# Nanobody substitutions against a SnoaL-like domain-containing protein

The target was a SnoaL-like domain-containing protein from Gammaproteobacteria.

Target sequence: MDIEFAKNFSEEWIAAWNCHDIEQIISHYAAELEFTSPLIVARYADPDGTIYSREKLREYFLIGLTNNPALVFKLKQLLLGVNSLTLYYQNARGGETAECFEFNQNNKVIRSVSCYSF

Starting nanobody, numbered sequentially along the chain: QVQLQESGGGLVAAGGSLRLSCAASGNTFSIKRMGWYRQAPGKERELVASINTRGTTLYADSVKGRFTISRDNAKNTVYLAMASLKPEDTAVYYCAAGEEIRLGGEAYFNADKTYWGQGTQVTVSS

All structures and changes in binding described here came from computation, not experiment.

## CDR3 position 111 and the helix edge

The first mutant changed A to I at position 111 of the nanobody, where alanine only grazed target V41. The predicted effect was positive, and this mutant became the parent. Isoleucine lay against target V41, A42 and A45, so its larger side chain probably buried more of this nonpolar patch.

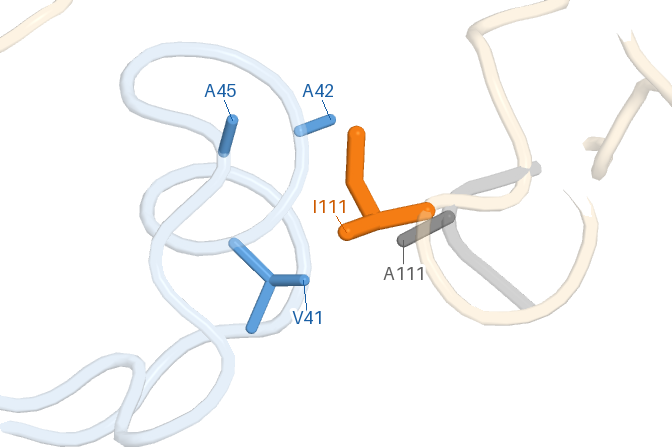
A to I at position 111 near target V41, A42 and A45, with the old side chain gray, the new one orange and target residues blue. Here and below, any dashes link polar atoms that lie close in one sampled model; the discussion ignores those that don't recur across predictions.

Next came I to E at position 111, replacing the side chain that covered those three residues. Predicted affinity decreased sharply, and the parent was kept. No reliable binding pose emerged, though a charge would plausibly be costly to bury against valine and alanines.

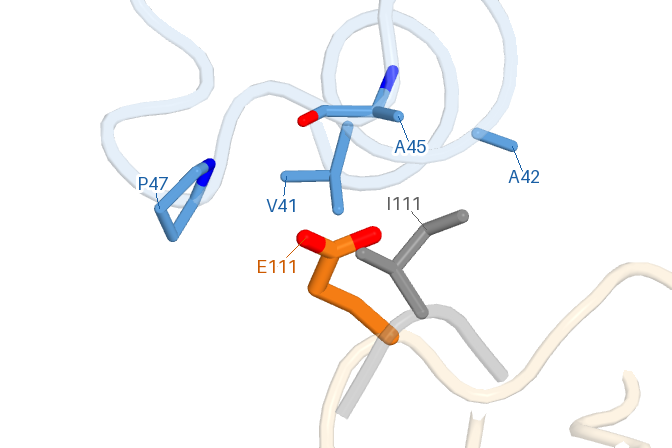
I to E at position 111, with target V41, A42, A45 and P47.

## CDR3 along the target's strands and helix

The substitution G to N at position 104 replaced a glycine that made backbone hydrogen bonds with target G95 and S117. Predicted affinity was essentially unchanged, so glycine stayed. Asparagine kept the S117 bond, hydrogen-bonded to target N91 and rested on Y116. The G95 bond and binder L103's contact with Y116 disappeared, perhaps cancelling the gains.

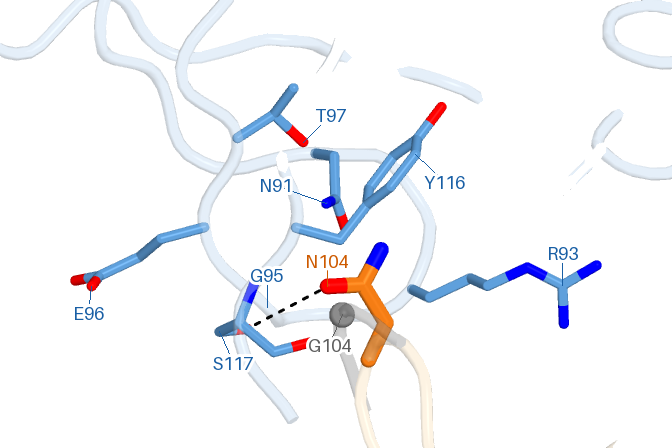
G to N at position 104, with target N91, G95, Y116 and S117.

A double mutant combined G to N at position 105 with I to L at position 111. The glycine had brushed target R93 and S117, while the isoleucine covered V41, A42 and A45. The pair was expected to hurt badly and was dropped. N105 made a backbone hydrogen bond with target R93 and touched G94, while L111 missed A42. Binder R102, L103 and E106 each lost a packing contact, suggesting a loop shift that could not be assigned to either substitution.

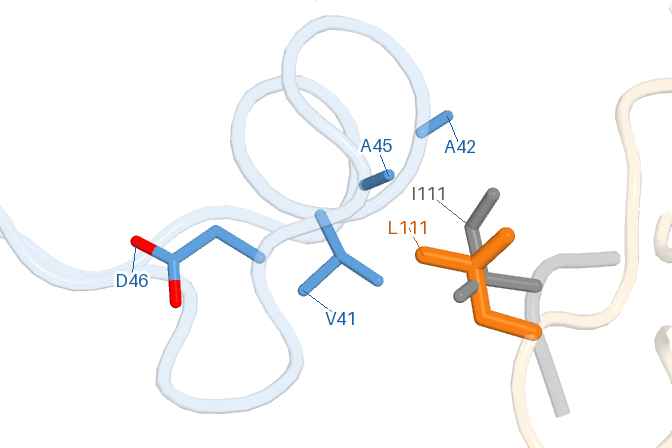
I to L at position 111, with target V41, A42 and A45.

Binder R102 lay against target F118 and was changed from R to K. The predicted effect was neutral, and arginine was retained. Lysine made the same contact, presumably because both side chains offer a long aliphatic stem to the ring.

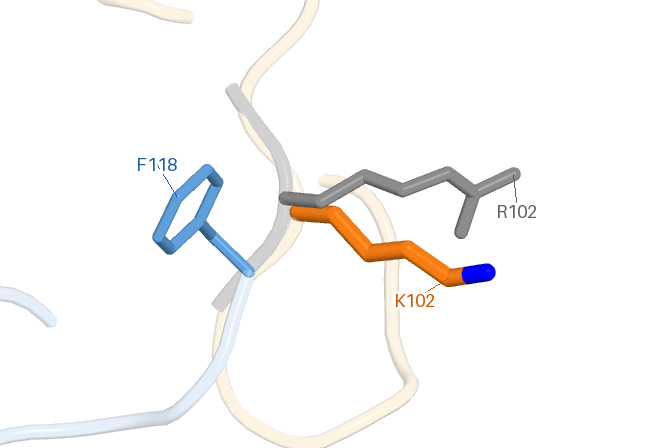
R to K at position 102, with target F118.

G to K at position 105 put a long side chain where glycine had skimmed target R93 and S117. Predicted affinity decreased, leaving the parent in place. Lysine touched R93 and G94 and formed a backbone hydrogen bond with R93, to which binder Y108 also bonded. However, binder E106 no longer packed against R93, R102 left target F118, and framework E46 left target Y44. The new contacts apparently did not repay the rearrangement.

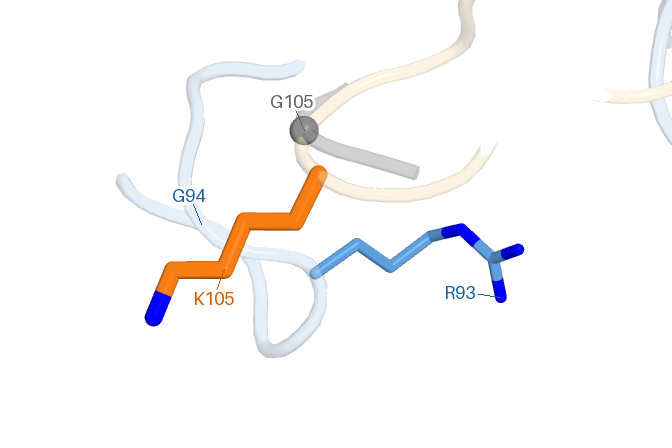
G to K at position 105, with target R93 and G94.

Another mutant paired L to V at position 103 with I to L at position 111. L103 had rested on target P38, L39 and Y116, and I111 on V41, A42 and A45. The predicted effect was strongly negative, and neither substitution was kept. Valine reached the same three residues, L111 traded A42 for P47, and binder E106 lost its packing against target R93. A looser nonpolar fit was possible at either site, but neither substitution was tested alone.

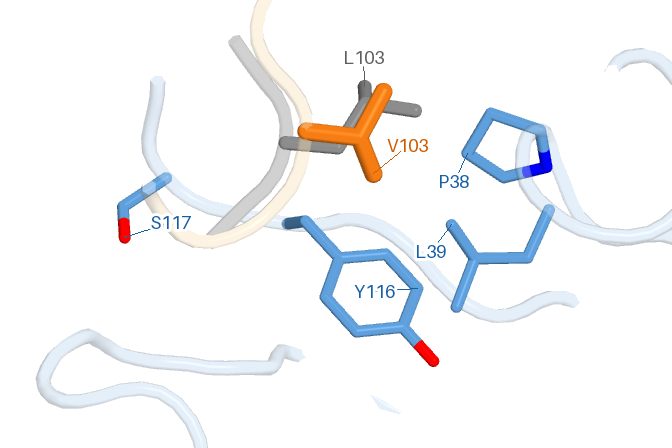
L to V at position 103, with target P38, L39 and Y116.

With G to R at position 105, the glycine lightly touching target R93 and S117 was replaced again. This was expected to hurt, so the parent stood. Arginine contacted R93 and G94 much as lysine had, and binder E106 again lost its packing against R93. All three replacements at position 105 shared that loss, hinting that glycine permits a loop shape that larger residues disturb.

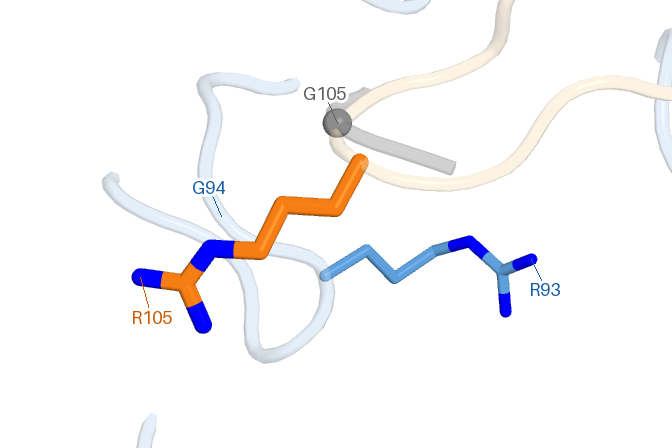
G to R at position 105, with target R93 and G94.

The substitution E to F at position 106 removed an acidic side chain that lay against target R93. Predicted affinity held about level, and glutamate stayed. Phenylalanine also lay against R93, suggesting that a negative charge was not essential. Elsewhere, binder E46 gained a salt bridge with target R43, while binder L47 lost its packing there.

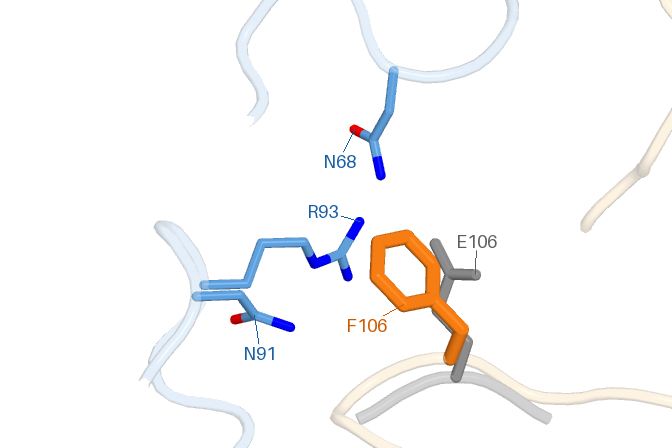
E to F at position 106, with target N91 and R93.

G to N at position 104 was then combined with A to W at position 107. The glycine had bonded to the backbone of target G95 and S117, whereas the alanine had no lasting target contact. Predicted affinity increased, and the double mutant became the parent. N104 hydrogen-bonded to target N91, made backbone hydrogen bonds involving R93 and S117, and packed against R93 and Y116, while binder L103 lost Y116. W107 made no persistent contact either. Since N104 alone had been neutral, tryptophan may have acted indirectly by shaping the loop.

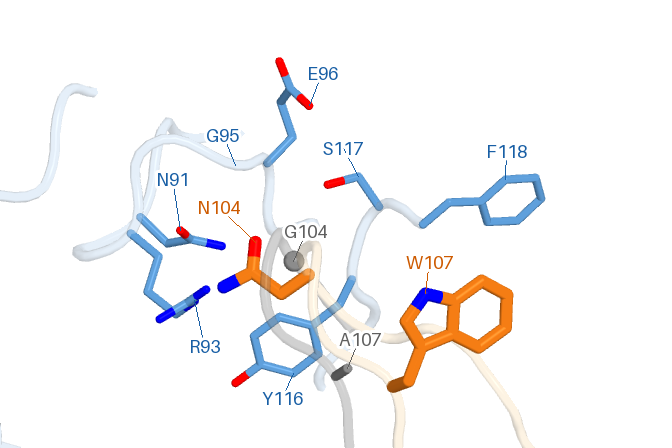
G to N at position 104 and A to W at position 107, with target N91, R93, Y116 and S117.

## CDR3 around target L39 and Y116

L to Q at position 103 replaced a leucine that now touched target P38 and L39. The predicted effect was large and negative, so leucine remained. Glutamine kept only P38, and its polar amide was probably a poor match for this hydrophobic surface.

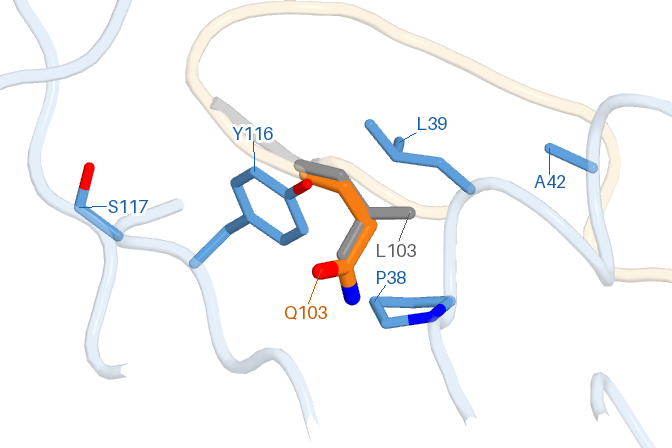
L to Q at position 103, with target P38, L39 and Y116.

The reversion N to G at position 104 removed the asparagine engaging target N91, R93, Y116 and S117. Predicted affinity fell, and the parent was retained. Glycine preserved only the backbone bond with S117. With W107 present, asparagine therefore appeared to contribute, probably through its additional hydrogen bonds and packing.

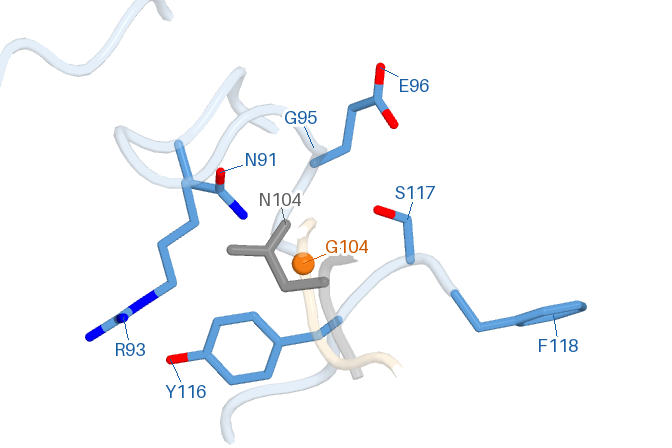
N to G at position 104, with target N91, R93, Y116 and S117.

R to K at position 102 was repeated in this parent, where arginine still leaned on target F118. It was expected neither to help nor to hurt, and was not adopted. Lysine again held the contact, suggesting that the guanidinium group added little.

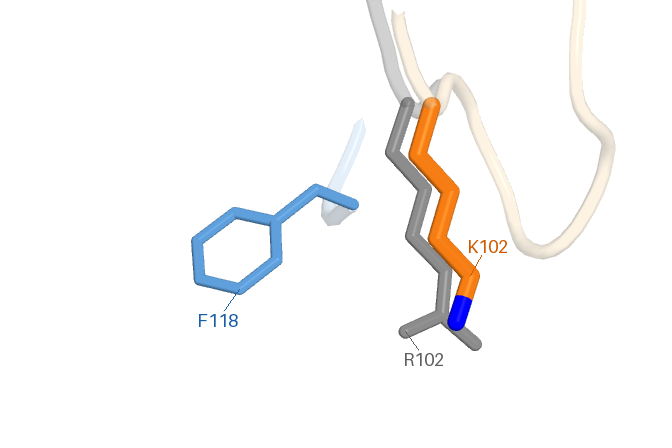
R to K at position 102, with target F118.

L to I at position 103 reshaped the side chain resting on target P38 and L39. This substitution was expected to help, and the mutant became the parent. Isoleucine kept both contacts and also reached target Y116. Its branching near the backbone probably fitted this spot while preserving leucine's nonpolar bulk.

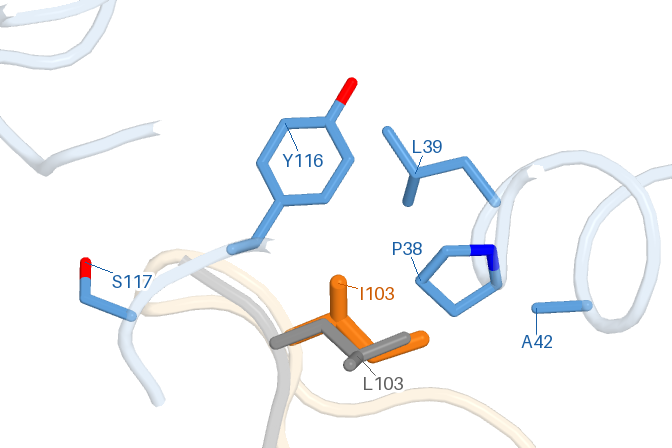
L to I at position 103, with target P38, L39 and Y116.

A further mutant joined I to L at position 103 with Y to N at position 108. I103 had touched target P38, L39 and Y116, and Y108 had covered L39 and A42. Predicted affinity decreased steeply, and both substitutions were discarded. L103 lost Y116, N108 lost L39, and binder N104 lost its backbone hydrogen bond to target R93. Leucine had already been predicted to trail isoleucine, and removing the aromatic ring likely added to the cost.

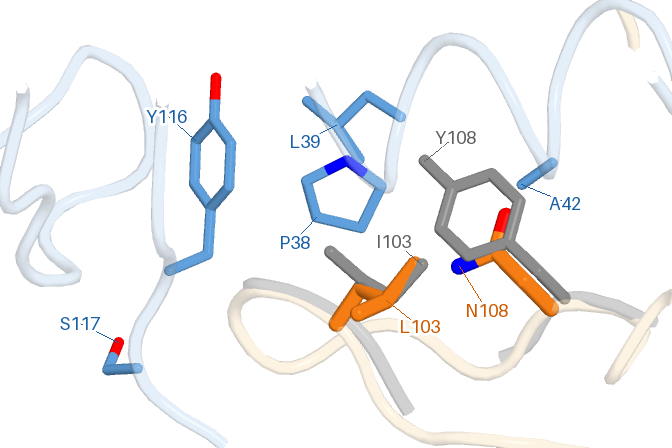
I to L at position 103 and Y to N at position 108, with target P38, L39, A42 and Y116.

## The whole interface

The best design carried I103, N104, W107 and I111. It had a confidently modelled interface and much higher predicted affinity than the starting nanobody.

Final sequence: QVQLQESGGGLVAAGGSLRLSCAASGNTFSIKRMGWYRQAPGKERELVASINTRGTTLYADSVKGRFTISRDNAKNTVYLAMASLKPEDTAVYYCAAGEEIRINGEWYFNIDKTYWGQGTQVTVSS

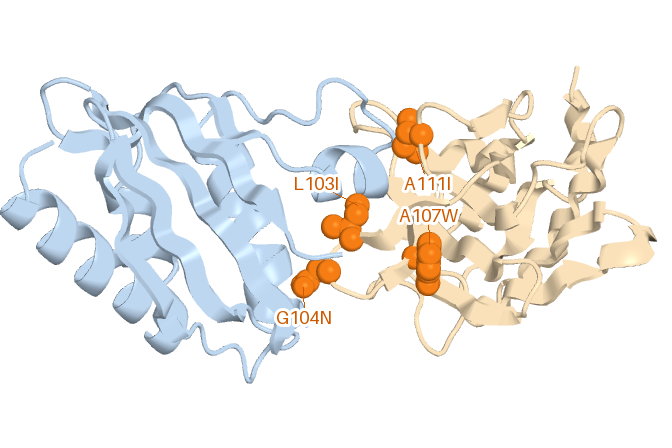
The final complex, with the target pale blue, the nanobody pale orange and side chains that differ from the start as orange spheres.

The predictions favored nonpolar CDR3 side chains along the target's helix: I103 against P38, L39 and nearby Y116, and I111 against V41 and A45. Y108 covered target L39 and A42, though it was never varied alone. Beside the strands, they favored N104 for hydrogen bonding to target N91, R93 and S117, but only with W107 present. Position 102 tolerated R or K, and position 106 tolerated E or F.

The framework was never varied. In the final model, binder Y37 and W116 met target A45, E44 formed a salt bridge with K56, E46 touched Y44, and L47 and D61 hydrogen-bonded to R43 and N67, respectively.

The predictions argued against a charge at position 111, a polar side chain at position 103 and replacing G105. Both double mutants containing L111 also fared poorly, so isoleucine was the safer choice there.